User: The target is a capsid cement protein from Eubacterium: MAKIGISINQSPVVVGVSAADIADGRMKGVKFDTSGKIVICSTAGEAAAGILIVQGDKDVKAGEEVTVQIKDIGYAKAGAAIKAGDLVAVDADGTFKTAAASQFIVGMAVTEAKAAGSVFQIQLIKGGYVPGASA

The starting binder is a nanobody, numbered sequentially along its chain: QVQLVESGGGLVQAGGSLRLSCTASGYTFGALINAWYRQAPGKERELVAAIFDGGNIVYADSVKGRFTISRDNTKNTVSLQMDSLKPEDTAVYYCNALAPTERPGAYGRFWGQGTQVTVSS

This is the structural model for those sequences.
């Protein structure tokens, strides 16, 4: 018997519709556009909804359904070296980097990324922004 | 002002146990992340364990099965139970929180001063 208050979506993923053709979008940060469609994040530090899941090296065509990981631990593509325990944000190409001041915190790296192009594990969080003052 | 204060460090024989505690005060209202990091002499800081506001917990591979992170929101404390301690666990241990600041929507990282843990052979 289901209890009141259980989430409608208990899966760590949701399905969305891609707004555009996407090449090389696997494990990059995505957001919903104003029409509710999926786009790769294109501004460093912007709010991301989650991480794009694409099987293999398949390109995504506009209008195709895509899977977005929105919670729990996922796989992400780094744009630079990241240490385990770093807070991470998207960069302008949708890859992930250590979050800088005023950037949206997508999550925390739970494994390291040694260099750009590395895959690492990220614990997605609810978000918020790094304060503008340097730590 | 948010303040984190660690306690419970000390000297212990290999195979022994210690319990670290971290108490928060100030504007630490509903932290998104509570974590323990450690730094041994001549090494970089490393993540030891983290507990997230949704209840997920992660551990560094080197401590998995031996350390347990827990949180008591009524006392604003985060604890690290460290069992089966090894000399390699010798380090300064820092508690850390990702918590709201006074700026709406902004989250800050807050660090304790550190507590020394020394595990003798």
């Amino acid at each position: 018997m289901a209890k009141i208050g259980i989430s409608i979506n208990q899966s760590p993923v949701v399905v969305g519709v891609s707004a555009a053709d996407i090449a090389d979008g696997r494990m990059k940060g995505v957001k919903f556009d104003t029409s509710g469609k999926i786009v790769i994040c294109s501004t460093a530090g912007e709010a991301a909804a989650g991480i794009l899941i694409v099987q293999g090296d398949k390109d995504v065509k506009a209008g195709e359904e895509v899977t977005v990981q929105i919670k729990d631990i996922g796989y992400a593509k780094a744009g630079a070296a990241i240490k385990a325990g770093d807070l991470v944000a998207v960069d302008a190409d949708g890859t992930f980097k250590t979050a800088a001041a005023s950037q949206f915190i997508v999550g925390m790296a739970v494994t390291e990324a040694k260099a750009a192009g590395s895959v690492f594990q990220i614990q997605l969080i609810k978000g918020g922004y790094v304060p503008g003052a340097s730590a | 002002q948010v303040q984190l204060v660690e306690s419970g460090g000390g000297l212990v024989q290999a195979g022994g146990s210690l319990r670290l505690s971290c108490t928060a005060s100030g504007y630490t209202f509903g932290a998104l992340i509570n974590a323990w990091y450690r730094q041994a002499p001549g090494k970089e800081r490393e993540l030891v364990a983290a507990i997230f506001d949704g209840g997920n917990i992660v551990y560094a591979d080197s401590v998995k099965g031996r350390f347990t992170i827990s949180r008591d929101n009524t006392k604003n404390t985060v604890s690290l139970q460290m069992d089966s301690l090894k000399p390699e666990d010798t380090a300064v241990y820092y508690c850390n929180a990702l918590a709201p600041t006074e700026r709406p929507g902004a989250y800050g990282r807050f660090w304790g001063q550190g507590t020394q843990v020394t595990v003798s052979s």

Advisor: Every structure and outcome here is a model's prediction, not an experimental result.

User: Can you tell me whether G to D at binder position 54 improves or worsens binding?

Advisor: It improves predicted binding. G54, in CDR2, has no steady contact, whereas D54 hydrogen-bonds to target Q123. That bond appears to outweigh placing a negative charge near target D72. This mutant becomes the best design so far.

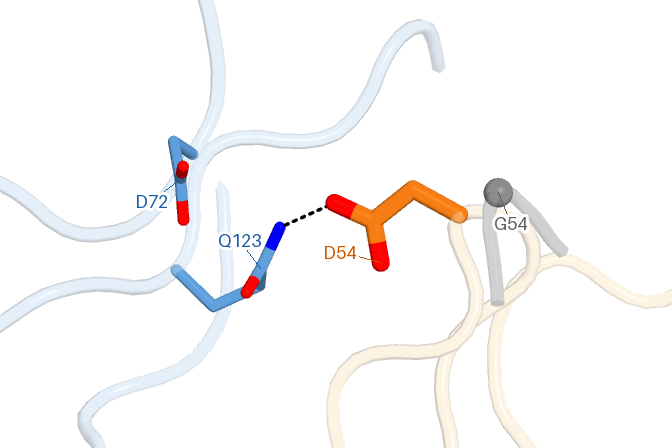
G to D at position 54 beside target D72 and Q123, with the old side chain gray, the new one orange and target residues blue. Throughout, dashed lines are the polar contacts of just the one model drawn; the text follows the consensus of the predictions, so the two can differ.

User: Would R to I at position 103, with R to L at position 109, be a gain or a loss?

Advisor: A large predicted loss. Of these CDR3 residues, R103 only grazes target Y129, while R109 rests against target L87 and hydrogen-bonds to the backbone of target G85. The mutant cannot be placed reliably on the target, so its contacts are unknown, and neither edit can be blamed alone. Both are dropped.

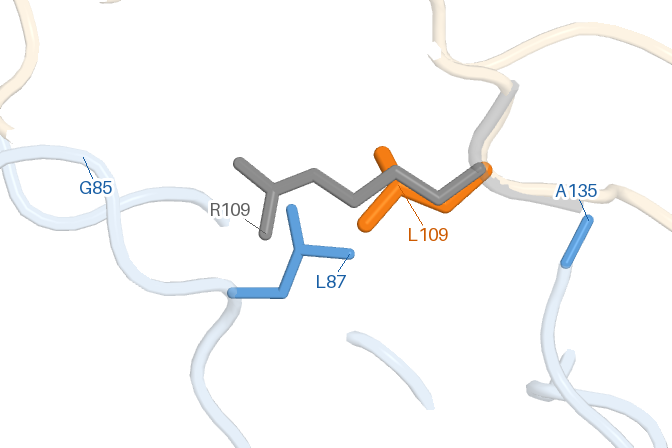
R to L at position 109, overlaid on the earlier pose near target G85 and L87.

User: Does N to T at position 56 cost us anything in binding?

Advisor: Yes, much predicted binding is lost. N56, in CDR2, hydrogen-bonds to target D72 and Q123. T56 still touches Q123 but makes neither bond, and binder D54 loses its bond too. Threonine probably lacks the reach of the asparagine amide, which can both donate and accept. N56 stays.

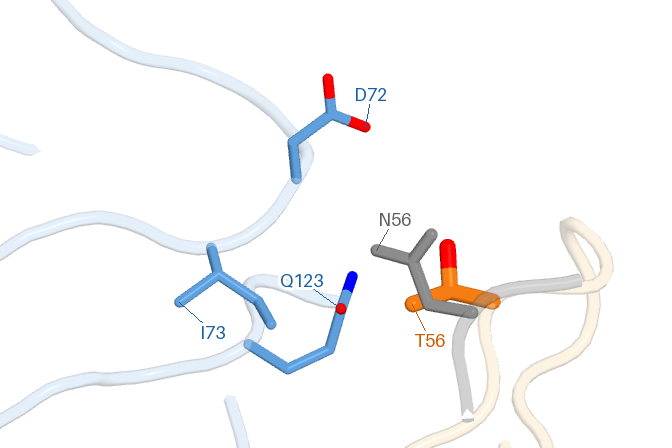
N to T at position 56, with target D72, I73 and Q123.

User: Can you tell me whether I to T at position 33 improves or worsens binding?

Advisor: Neither; the prediction looks neutral. I33, in CDR1, sits against target M108, while T33 only brushes target M108 and I125. Binder L47 also loses M108, and binder L98 trades target I105 for I125, which may compensate. The best design so far keeps I33.

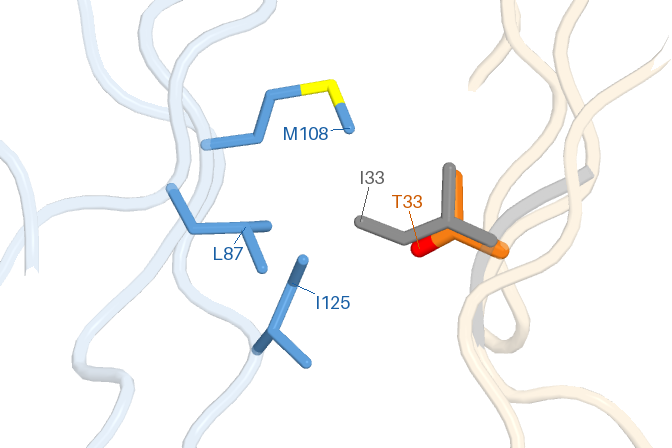
I to T at position 33, with target L87, M108 and I125.

User: Would L to Y at position 32 be a gain or a loss?

Advisor: Neither one, as modelled. This CDR1 side chain moves from target I125 to K126. Binder Y107 gains hydrogen bonds to the target backbone at K126 and G127, while binder R109 loses its bond to G85. The changes seem to cancel, and the edit is not kept.

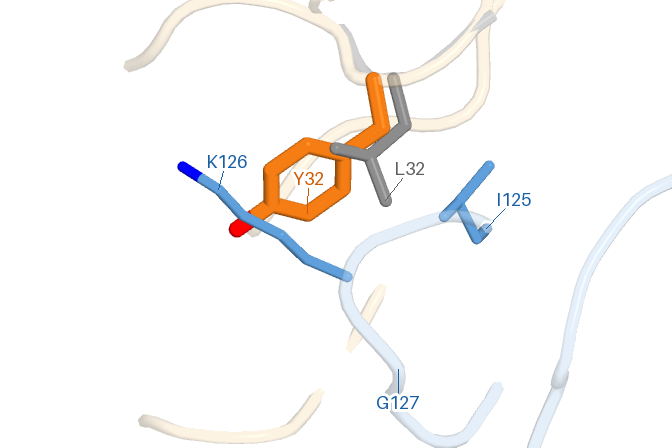
L to Y at position 32, with target I125, K126 and G127.

User: Does A to Y at position 106 cost us anything?

Advisor: No, it gains predicted binding. A106, in CDR3, touches only target P131, whereas Y106 lies along target Y129, V130 and P131. The broad ring probably buries more of this loop. Y106 joins D54 in the best design so far.

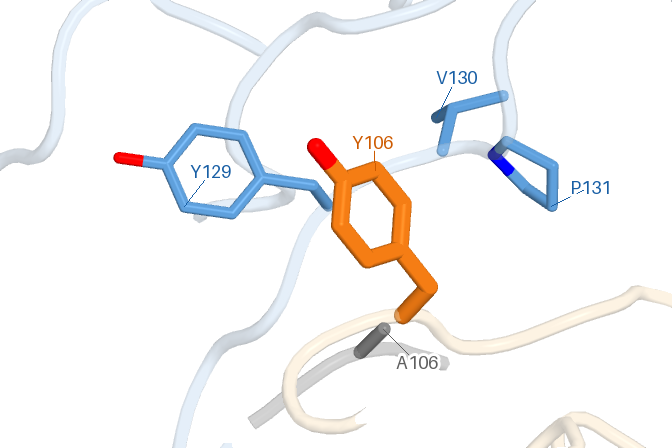
A to Y at position 106, with target Y129, V130 and P131.

User: Can you tell me whether Y to V at position 106 improves or worsens binding?

Advisor: It worsens computed binding. Valine keeps the contact with target P131 but loses Y129 and V130, suggesting that a short hydrophobic side chain cannot span the loop. Y106 stays.

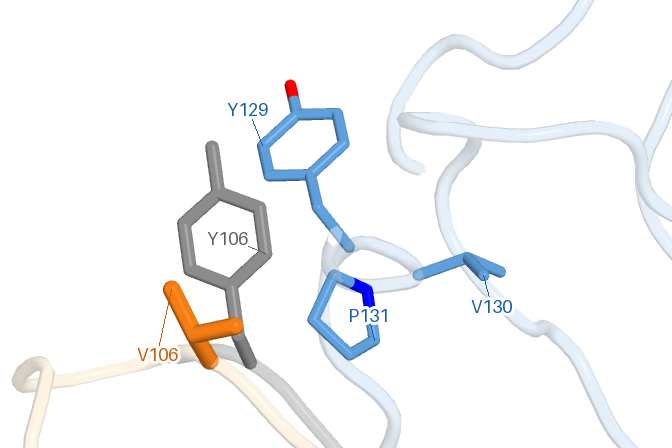
Y to V at position 106, with target Y129, V130 and P131.

User: Would F to I at position 52, with Y to N at position 106, be a gain or a loss?

Advisor: A large loss is predicted. In CDR2, I52 keeps the phenylalanine's contact with target Q123 but loses M108, while N106 retains only P131 of the target loop. Binder L47 also leaves M108, and binder D54 and N56 each lose a hydrogen bond. Removing either ring could contribute, and neither edit is kept.

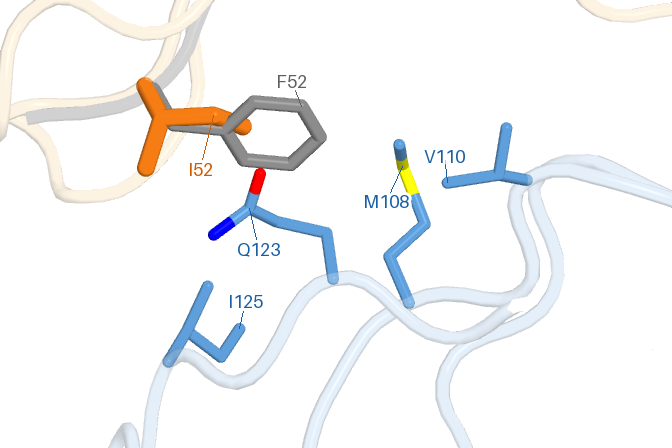
F to I at position 52, with target M108, V110, Q123 and I125.

User: Does L to Y at position 32, with Y to V at position 107, cost us anything?

Advisor: No, predicted binding improves. L32 only skims the target in the best design so far, whereas Y32 settles against target I125 and K126. In CDR3, V107 touches target G128 and pairs backbone to backbone with target Y129, just as Y107 does, so those contacts seem not to need a ring. Binder R109 loses its bond to target G85. Y32 alone looks neutral in an earlier design and V107 is untested alone, so the credit goes to the pair. Both are carried forward.

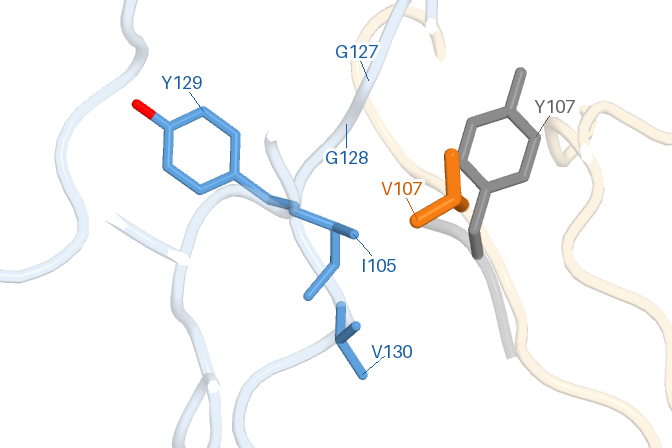
Y to V at position 107, with target G127, G128 and Y129.

User: Can you tell me whether Y to A at position 106 now improves or worsens binding?

Advisor: It greatly worsens predicted binding. Y106 covers target Y129 and P131, but alanine hardly reaches Y129. Binder Y32 also loses target I125 and K126, although binder R109 regains its bond to G85. The ring may help seat neighbouring loops, and it stays.

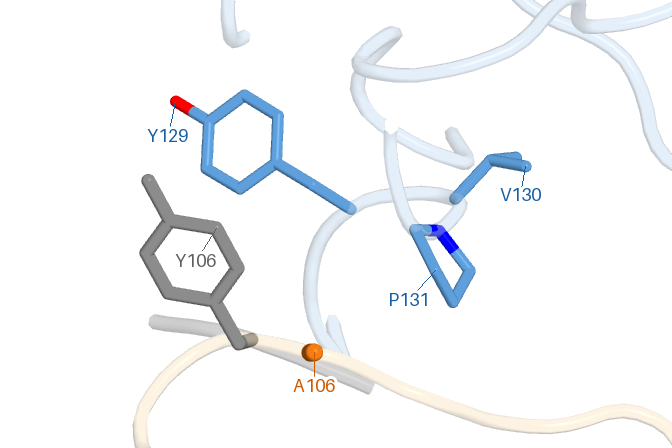
Y to A at position 106, with target Y129, V130 and P131.

User: Would F to A at position 52 be a gain or a loss?

Advisor: A predicted loss. A52 still meets target Q123 but no longer M108. New contacts elsewhere, including binder N56 with target I73 and binder L98 with target I125, apparently cannot replace an aromatic ring against methionine. F52 stays.

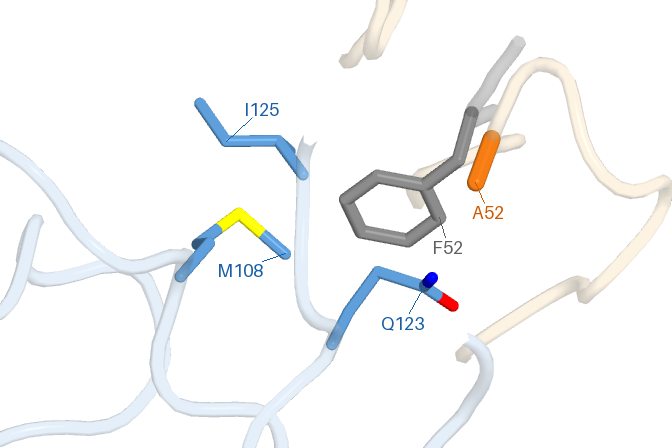
F to A at position 52, with target M108, Q123 and I125.

User: Does R to Y at position 109 cost us anything?

Advisor: Yes, modelled binding falls sharply. R109 lies against target L87, but the mutant adopts a different pose, with Y109 touching target I73 and hydrogen-bonding to target S7, N9 and Q121. The rigid ring may fit the original site poorly, and the edit is dropped.

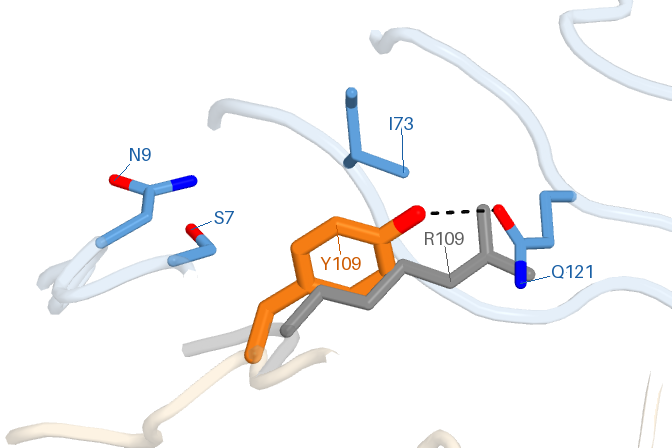
R to Y at position 109 near target S7, N9, I73 and Q121, with the old binder overlaid on the new pose.

User: Can you tell me whether I to V at position 33 improves or worsens binding?

Advisor: It worsens predicted binding greatly. I33 contacts target M108 and I125, whereas V33 meets target Y75 in a shifted pose. Binder Y32 loses I125, and binder L47 loses M108. Size alone cannot explain this, since the similarly small threonine is tolerated in an earlier design, and the contacts leave that difference unresolved. I33 stays.

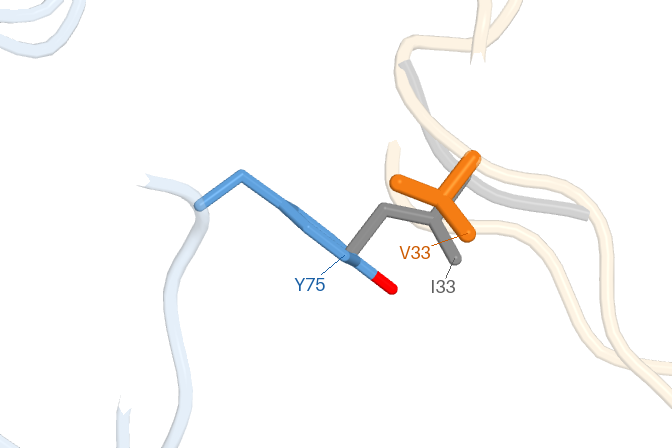
I to V at position 33 near target Y75, with the old binder overlaid on the new pose.

User: Would Y to P at position 106, with R to G at position 109, be a gain or a loss?

Advisor: A large computed loss. The edits remove side chains that meet target Y129, P131 and L87, and no dependable pose emerges. Proline restricts the backbone and glycine loosens it, so either might also reshape CDR3. Both are dropped.

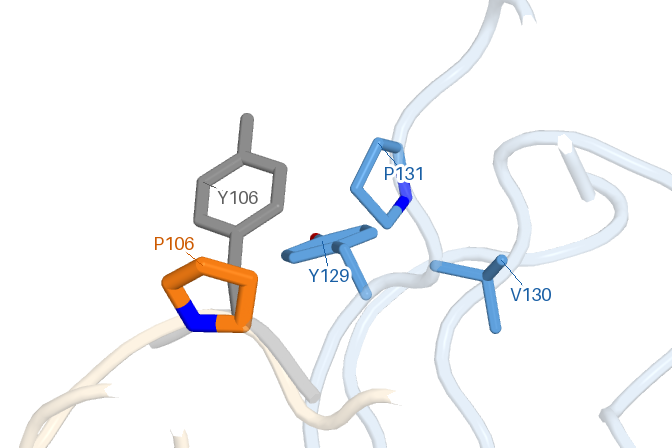
Y to P at position 106, overlaid on the earlier pose near target Y129, V130 and P131.

User: Does D to N at position 54, with G to I at position 105, cost us anything?

Advisor: Yes, predicted binding is lost. N54 removes the like-charge pairing and hydrogen-bonds to target D72, but gives up Q123. In CDR3, I105 keeps glycine's backbone bond to target Y129 and adds packing there. Binder R109 regains its bond to target G85, while binder L47 loses target M108. These mixed changes do not clearly explain the loss or single out an edit. Neither is kept.

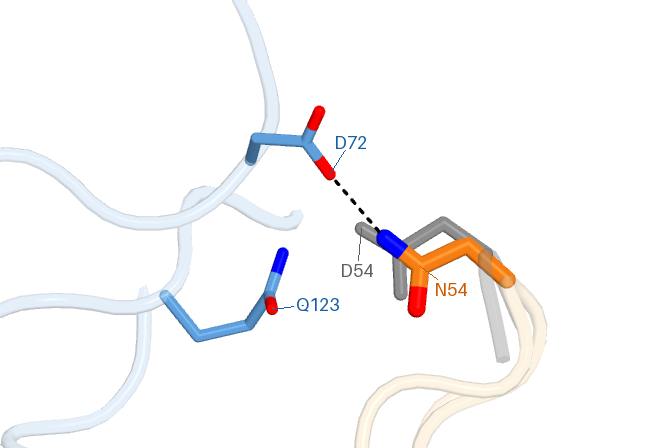
D to N at position 54, with target D72 and Q123.

User: Which design comes out best?

Advisor: The one with L to Y at position 32, G to D at position 54, A to Y at position 106 and Y to V at position 107. It has a confidently modelled interface and is predicted to bind far better than the start: QVQLVESGGGLVQAGGSLRLSCTASGYTFGAYINAWYRQAPGKERELVAAIFDDGNIVYADSVKGRFTISRDNTKNTVSLQMDSLKPEDTAVYYCNALAPTERPGYVGRFWGQGTQVTVSS

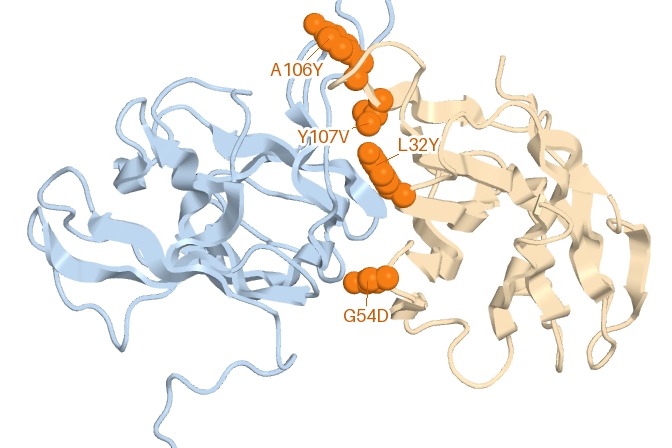
The final complex, with the target pale blue, the binder pale orange and side chains that differ from the start as orange spheres.

User: What does this target want from a binder?

Advisor: The predictions favor hydrophobic cover over target M108 and I125, supplied by binder Y32, I33, L47 and F52. They favor hydrogen-bond partners for target Q123 and D72, here binder D54 and N56. Along the target loop from G128 to P131, they favor backbone pairing from binder positions 105 and 107, with a broad ring at 106.

Binder R109 stays against target L87, though its hydrogen bond appears dispensable. Framework residues Y37 and E44 add a hydrogen bond to target G85 and a salt bridge to target K83, but no mutant tests them.

The predictions argue against shrinking the rings at 52 and 106, putting threonine at 56 or valine at 33, and replacing R109.